# Designing an antibody against a Vibrio DUF1090 protein

The target is a DUF1090 domain-containing protein from Vibrio, and the sequence used here may represent just one domain of it.

Target sequence: MKLTSLLLPAFFTLASSAVFAQDCSDKTGCEEKICQIEKQLDLAKQNNNSHKEKGLTTALQNAKEHCTTDGLSDDLKGKIDDVKDDMSEHQDDLKEAMKDQKFDKVSKYKEKLAEDNKKLEQLNSELNKLQ

The binder is an antibody Fv, made of heavy chain (HC) and light chain (LC) variable domains.

Starting design: VH: DVQLQESGPSLVKPSQTLSLTCSVTGDSSKIQFWSWIRKFPGNRLEYMGYVGYSGHTYYNPSLKSRISITRDTSKNQYYLDLNSVTTEDTATYYCANTAFDYWGQGTLVTVSA VL: DIVLTQSPATLSVTPGNSVSLSCRASQSVGNQLHWYQQKSHESPRLLIKYAYTRHSGIPSRFRGRGRGTRFRLSINSVETEDFGMYFCQQSQSEPDTFGGGTKLEIK

Backbone model:
Amino acid sequence: MKLTSLLLPAFFTLASSAVFAQDCSDKTGCEEKICQIEKQLDLAKQNNNSHKEKGLTTALQNAKEHCTTDGLSDDLKGKIDDVKDDMSEHQDDLKEAMKDQKFDKVSKYKEKLAEDNKKLEQLNSELNKLQ
Amino acid sequence: DVQLQESGPSLVKPSQTLSLTCSVTGDSSKIQFWSWIRKFPGNRLEYMGYVGYSGHTYYNPSLKSRISITRDTSKNQYYLDLNSVTTEDTATYYCANTAFDYWGQGTLVTVSA
Amino acid sequence: DIVLTQSPATLSVTPGNSVSLSCRASQSVGNQLHWYQQKSHESPRLLIKYAYTRHSGIPSRFRGRGRGTRFRLSINSVETEDFGMYFCQQSQSEPDTFGGGTKLEIK
Repeated sequence: MKLTSLLLPAFFTLASSAVFAQDCSDKTGCEEKICQIEKQLDLAKQNNNSHKEKGLTTALQNAKEHCTTDGLSDDLKGKIDDVKDDMSEHQDDLKEAMKDQKFDKVSKYKEKLAEDNKKLEQLNSELNKLQ
Repeated sequence: DVQLQESGPSLVKPSQTLSLTCSVTGDSSKIQFWSWIRKFPGNRLEYMGYVGYSGHTYYNPSLKSRISITRDTSKNQYYLDLNSVTTEDTATYYCANTAFDYWGQGTLVTVSA
Repeated sequence: DIVLTQSPATLSVTPGNSVSLSCRASQSVGNQLHWYQQKSHESPRLLIKYAYTRHSGIPSRFRGRGRGTRFRLSINSVETEDFGMYFCQQSQSEPDTFGGGTKLEIK
């Protein structure tokens, strides 16, 4: 679900609406996730968007029944592991590009590794906030 | 917790209306949208549509105007009507919530002359 | 409609080994990709929701990954109870659609 993330960047079109909506800033973990879903659901109802309403109602029920801090932590750790796997693959690709003197590919894989590090830093920061 | 169970005929003749009932028992407050899904021979699954807590419905366009999903909230029952059936509608029919973490047992409906 | 293509169609494995099942979407589904197990004569069972999240009661040997158009379900150290059909399903765009399934069978 694009709107179930605790990440504000996926929220950019809704940010202007959030100026006048329920404030979730004093909440963390599962409580923040539930609060964000409730805000999105209210917007979907106001806009008569039945598809989003269905999806957000489903996500809200799931979060209320199943969200735990351990579950959030496990999901973040899984994402971190995926980024680490991507980094390992890009490091191997960089090594091969350097060996073959393919300098356009060297630049490409250096850029991908920089993106991987940025993702990893963001995910670790999110994980630390759950502690 | 919550349980869903499908009931209805197992054999329907071509051109008739297939009518099924989903009965919900237990904590029905955990289900706010009620979906119908069918599984054809050969393991192909098709999402058919839903009815929500407000009475709003959605129907898969592949079924066009043949499908109707309704509810009787006083009985905790949700209904599927599929009109003008053919042998291609032979399938196992499931009701489920939209999160698909609660499913009925499924009921096989054969469409045959 | 968003087409979900699962591969391989059949996967034979000796218990104790690990496997990875693939689901590819014809267009982006974001994280709205879910995995189900269905054994013979049973209803589908939700395993993984929203690409990564194990449903309650699902063993940790099941792990989901991916986003957008490419998704995988991993099963580490397959147990005899894991054999059956596996389906992916997307909820990003109506109608919801399912993949054609992967049959996991004993080698």

Numbering is sequential along each chain and follows no antibody scheme. Binder residues carry the prefix HC or LC, and all others belong to the target. Every structure and outcome here is a model prediction, so experiments might show something different.

The site is helical and rich in charge. One stretch, roughly S50 to H66, presents H51, E53, K54, T57 and E65. Another, from D74 to D86, is largely acidic but includes K79. At the start, the HC loops and LC CDR3 meet the first stretch, while LC CDR2 and the nearby framework reach the second.

Each step tests a variant against the parent sequence, meaning the best design so far.

## 1. HC H56T and LC N31E

With HC H56T in CDR2 and LC N31E in CDR1, predicted binding is stronger. HC H56 lies against S50 and hydrogen bonds to it, whereas the smaller threonine makes no lasting contact. LC N31 rests on M1 and bonds to its backbone, while the glutamate instead forms a salt bridge with K79. In the framework, LC R65 trades its salt bridge to D85 for one to D81 and settles against G78.

Pairing an acid with K79 is a plausible source of the gain, but neither mutation is tested alone. Both are carried forward in the new parent sequence.

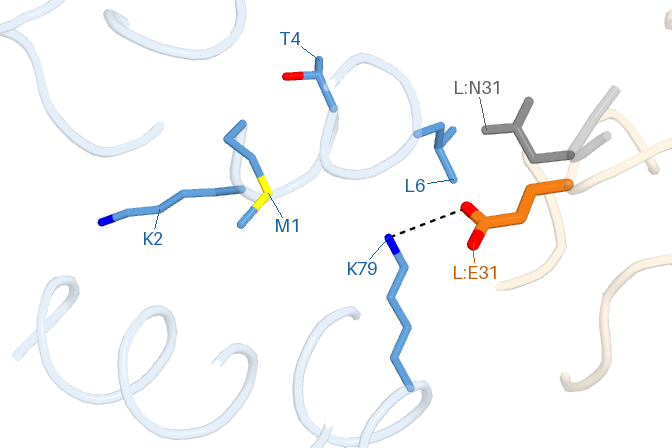
LC N31E is shown with target M1, K2, T4, L6 and K79, with the old side chain in gray, the new one in orange and target residues in blue. Each close-up shows one of several predicted models, with close polar atoms joined by dashes; the description keeps to bonds found in a majority of the models.

## 2. HC K30Y and LC E31Q

Combining HC K30Y and LC E31Q, each in its chain's CDR1, gives a large predicted loss. HC K30 has a backbone hydrogen bond to Q61, while the tyrosine lies against Q61 and E65 and hydrogen bonds to E65. LC Q31 resembles glutamate in shape but has no charge, and the salt bridge with K79 dwindles to a faint touch. LC R65 also lets go of G78 and D81.

The tyrosine's new contacts do not rescue the variant. Removing either charge could be responsible, and the parent sequence stays.

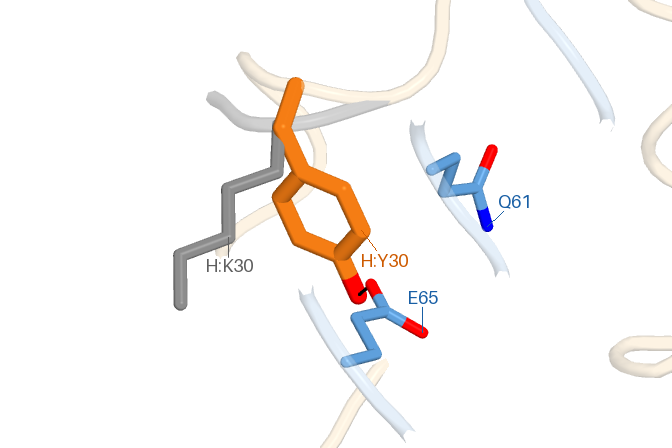
HC K30Y is shown with target Q61 and E65.

## 3. HC Y50F and LC Y52I

The variant carrying the CDR2 mutations HC Y50F and LC Y52I is expected to be a much weaker binder. In the parent sequence, HC Y50 rests against K54. LC Y52 spreads over D75, G78, K79 and D82 and hydrogen bonds to D82.

The variant cannot be placed reliably on the target, so its contacts are unknown. Phenylalanine keeps the ring and drops the hydroxyl, while isoleucine gives up both. That makes LC Y52I the more drastic change, although this step cannot assign the blame. Neither mutation is kept.

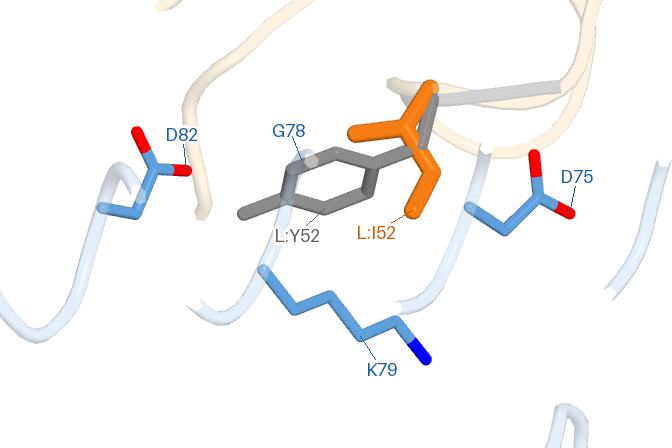
LC Y52I is shown with target D75, G78, K79 and D82, with the variant overlaid on the earlier design's pose.

## 4. HC A99G

HC A99G, in CDR3, brings a predicted gain. Alanine and glycine both only graze T58, so the direct contact does not explain it. Elsewhere, LC R72 gains a salt bridge with D82 and LC E94 gains one with K54, while HC K30 loses its backbone bond to Q61.

Glycine removes a methyl group and allows more backbone conformations, which may let the Fv settle into better charge pairing. The mutation joins the parent sequence.

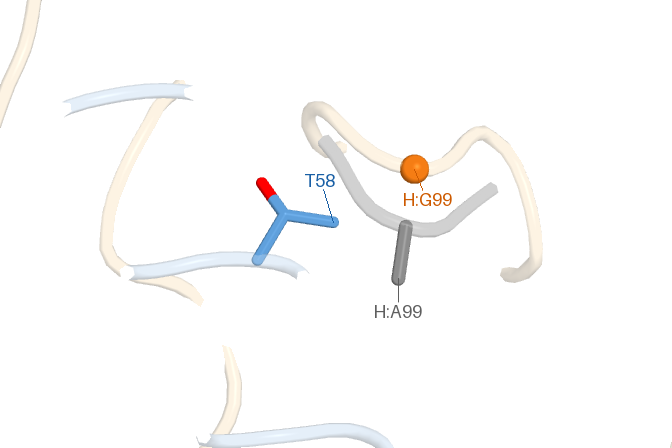
HC A99G is shown with target T58.

## 5. HC I31T

Predicted binding is weaker with HC I31T in CDR1. The isoleucine has no persistent target contact, and the threonine adds a hydrogen bond to Q61. Around it, however, HC K30 leaves E65 and HC Q32 leaves T57. HC T98 shifts from K54 to T58, and HC F33 picks up E53.

Isoleucine may help shape the loop for its neighbors, so the new hydrogen bond seems to cost more than it returns. HC I31 is retained.

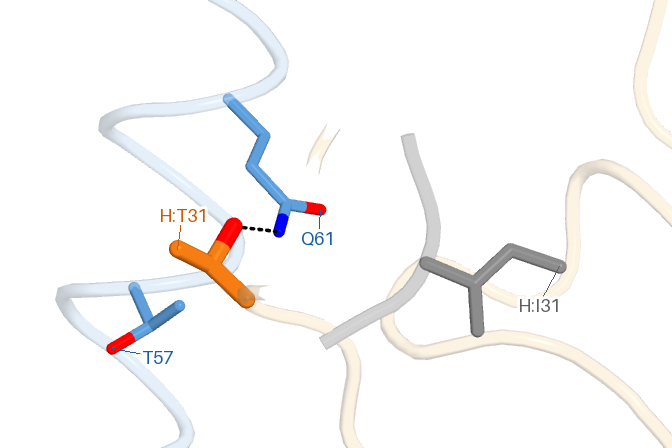
HC I31T is shown with target T57 and Q61, with the old binder overlaid on the new pose.

## 6. HC Q32G

HC Q32G, also in CDR1, results in a predicted loss. The glutamine lies against T57, and glycine has no side chain to take over that contact. HC T98 again moves from K54 to T58, and LC E94 loses its salt bridge with K54.

As in step 5, losing contact with T57 goes together with a looser hold on K54, suggesting that the two are coupled. The glutamine stays.

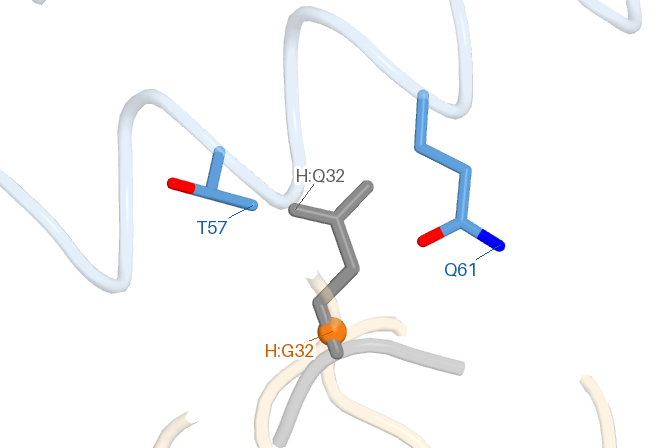
HC Q32G is shown with target T57 and Q61.

## 7. HC Y53N

With HC Y53N in CDR2, predicted binding is essentially unchanged. The tyrosine hydrogen bonds to E53, whereas the shorter asparagine makes no stable contact. The bond appears to contribute little, perhaps because water can satisfy the glutamate equally well. The parent sequence is kept.

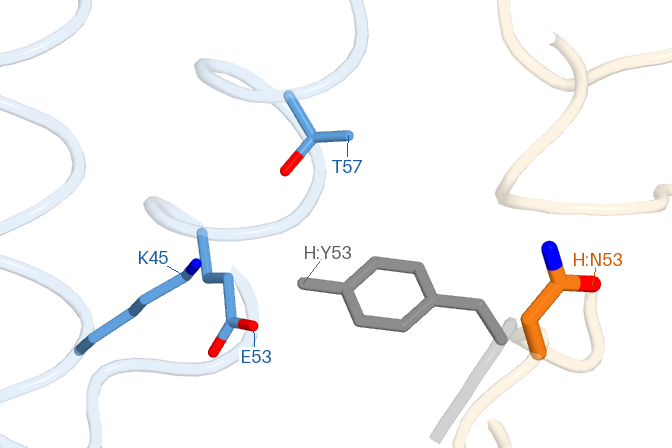
HC Y53N is shown with target K45, E53 and T57.

## 8. HC F33Q and LC T53K

HC F33Q in CDR1, together with LC T53K in CDR2, makes predicted binding far weaker. In the parent sequence, the HC F33 ring covers K54 and T57, while LC T53 sits against D75 and hydrogen bonds to it.

No dependable arrangement emerges for the variant. Glutamine removes a flat nonpolar surface, and lysine, despite a charge that complements D75, may be too long for the threonine's place. Either could matter, and both are discarded.

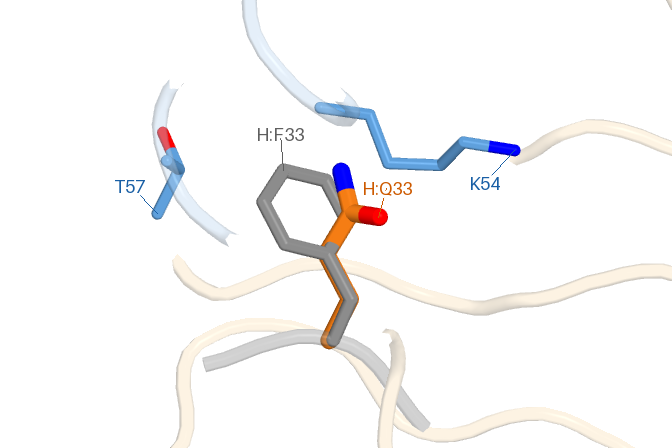
HC F33Q is shown with target K54 and T57, with the variant overlaid on the earlier design's pose.

## 9. HC T98R

A large predicted loss follows HC T98R in CDR3. The threonine fits against K54, whereas the arginine only brushes K54 and T58. Farther away, LC R65 exchanges G78 and D81 for D85, and LC R72 loses its salt bridge with D82.

A long, positive side chain is probably a poor neighbor for the target's lysine, and the distant changes suggest that the whole Fv shifts. HC T98 remains.

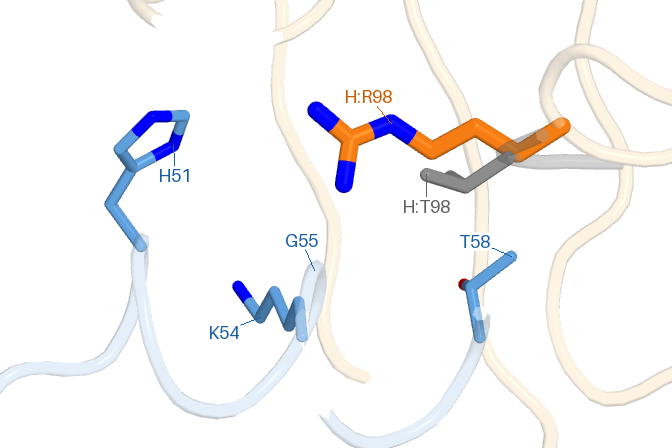
HC T98R is shown with target H51, K54, G55 and T58.

## 10. HC K30A

HC K30A, in CDR1, is expected to give a far weaker binder. The lysine lies against E65, and with alanine the model finds no convincing placement for the Fv.

Although no salt bridge is seen here, a positive charge near E65 may help, especially since the negative HC D101 is also close by. This reading fits step 2, where tyrosine reaches E65 but lacks the charge. The lysine is kept.

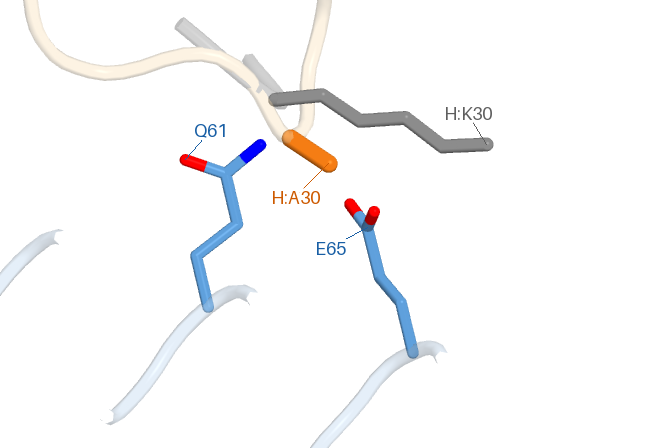
HC K30A is shown with target Q61 and E65.

## 11. HC Y53S

HC Y53S, in CDR2, leaves predicted binding about where it was. The tyrosine's hydrogen bond to E53 disappears, and serine forms no regular contact in its place. Together with step 7, this suggests that both the ring and its bond are dispensable. With no gain to keep, the parent sequence stands.

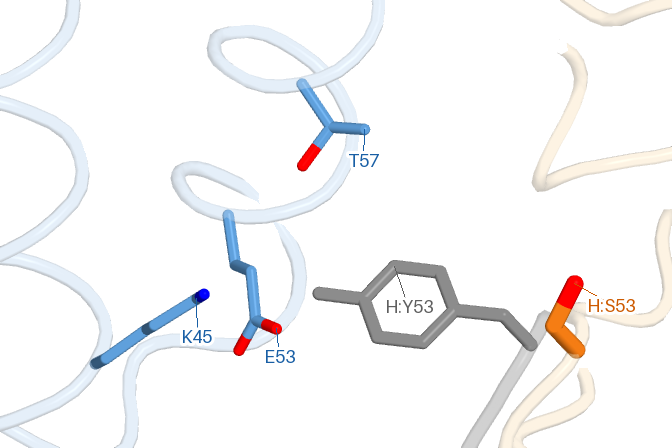
HC Y53S is shown with target K45, E53 and T57.

## 12. LC Y50K

Predicted binding is much weaker after LC Y50K in CDR2. The tyrosine rests against A59 in the parent sequence, and the lysine variant has no trustworthy bound structure.

Alanine offers a small nonpolar patch that an aromatic ring can cover. A flexible, charged lysine probably suits it poorly, and the mutation is dropped.

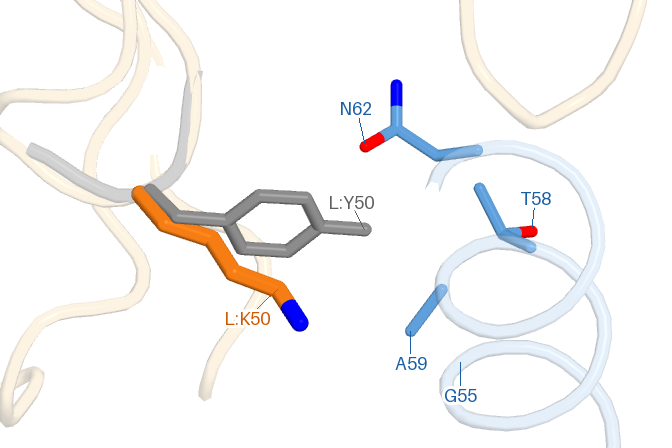
LC Y50K is shown with target G55, T58, A59 and N62, with the variant overlaid on the earlier design's pose.

## 13. HC F33D

For HC F33D in CDR1, the outcome is a large predicted loss. The phenylalanine lies across K54 and T57, and with aspartate the binding geometry becomes uncertain.

An acid might seem a natural partner for K54, but LC E94 and LC D96 already pair with it. This position more likely needs nonpolar bulk against the lysine's hydrocarbon chain and the threonine, which also fits step 8. HC F33 stays.

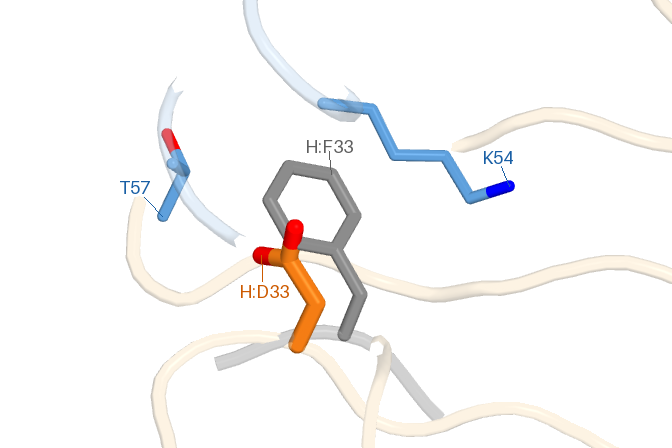
HC F33D is shown with target K54 and T57.

## 14. LC E94Y

With LC E94Y in CDR3, the design is expected to be a much weaker binder. The glutamate rests against H51, hydrogen bonds to it and forms a salt bridge with K54. The tyrosine variant cannot be positioned with confidence.

Tyrosine can hydrogen bond, but it cannot supply the negative charge, and its ring may crowd H51. The mutation is not carried forward.

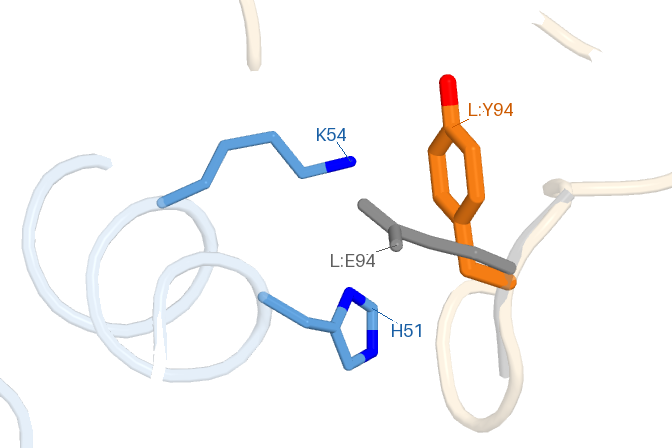
LC E94Y is shown with target H51 and K54, with the variant overlaid on the earlier design's pose.

## The resulting design

The best design is the parent sequence established in step 4, carrying HC H56T, HC A99G and LC N31E. Its predicted binding is much stronger than that of the starting design, and its modelled interface is moderately confident.

Final design: VH: DVQLQESGPSLVKPSQTLSLTCSVTGDSSKIQFWSWIRKFPGNRLEYMGYVGYSGTTYYNPSLKSRISITRDTSKNQYYLDLNSVTTEDTATYYCANTGFDYWGQGTLVTVSA VL: DIVLTQSPATLSVTPGNSVSLSCRASQSVGEQLHWYQQKSHESPRLLIKYAYTRHSGIPSRFRGRGRGTRFRLSINSVETEDFGMYFCQQSQSEPDTFGGGTKLEIK

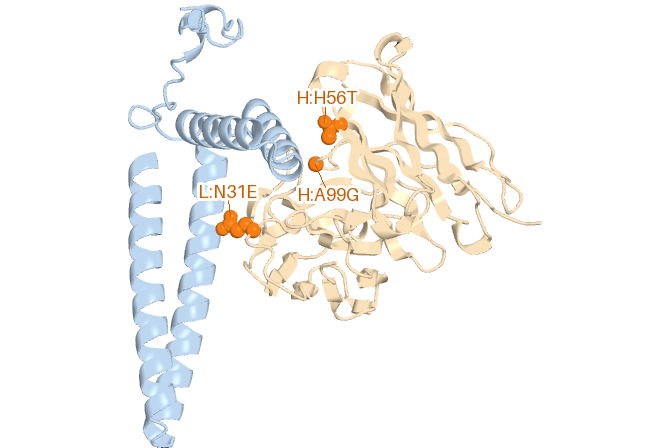
The whole final complex is shown with the target in pale blue, the binder in pale orange and side chains that differ from the start as orange spheres.

## What this target wants from a binder

Around K54, the predictions favor nonpolar contact combined with negative charge. HC F33 provides a ring across K54 and T57, with HC Y50 and the small, neutral HC T98 alongside. LC E94 and LC D96 supply the charge, and LC E94 also engages H51. Nearby, the predictions favor lysine at HC 30 beside E65, isoleucine at HC 31, glutamine at HC 32 against T57, glycine at HC 99 and an aromatic ring at LC 50 over A59.

On the acidic stretch, the best model pairs LC R54, LC R65, LC R67 and LC R72 with aspartates, though none of these arginines is tested by mutation. An acid at LC 31 facing K79, and hydroxyl-bearing LC Y52 and LC T53 facing D82 and D75, also appear useful. The evidence for these, as for HC Y50, comes only from paired mutations. HC 53 tolerates small polar residues.

The predictions argue against replacing the rings at HC 33 and LC 50 with charged side chains, putting arginine at HC 98, or giving up the charges at HC 30 and LC 94. They also disfavor adding a hydrogen bond at the expense of the contacts around it.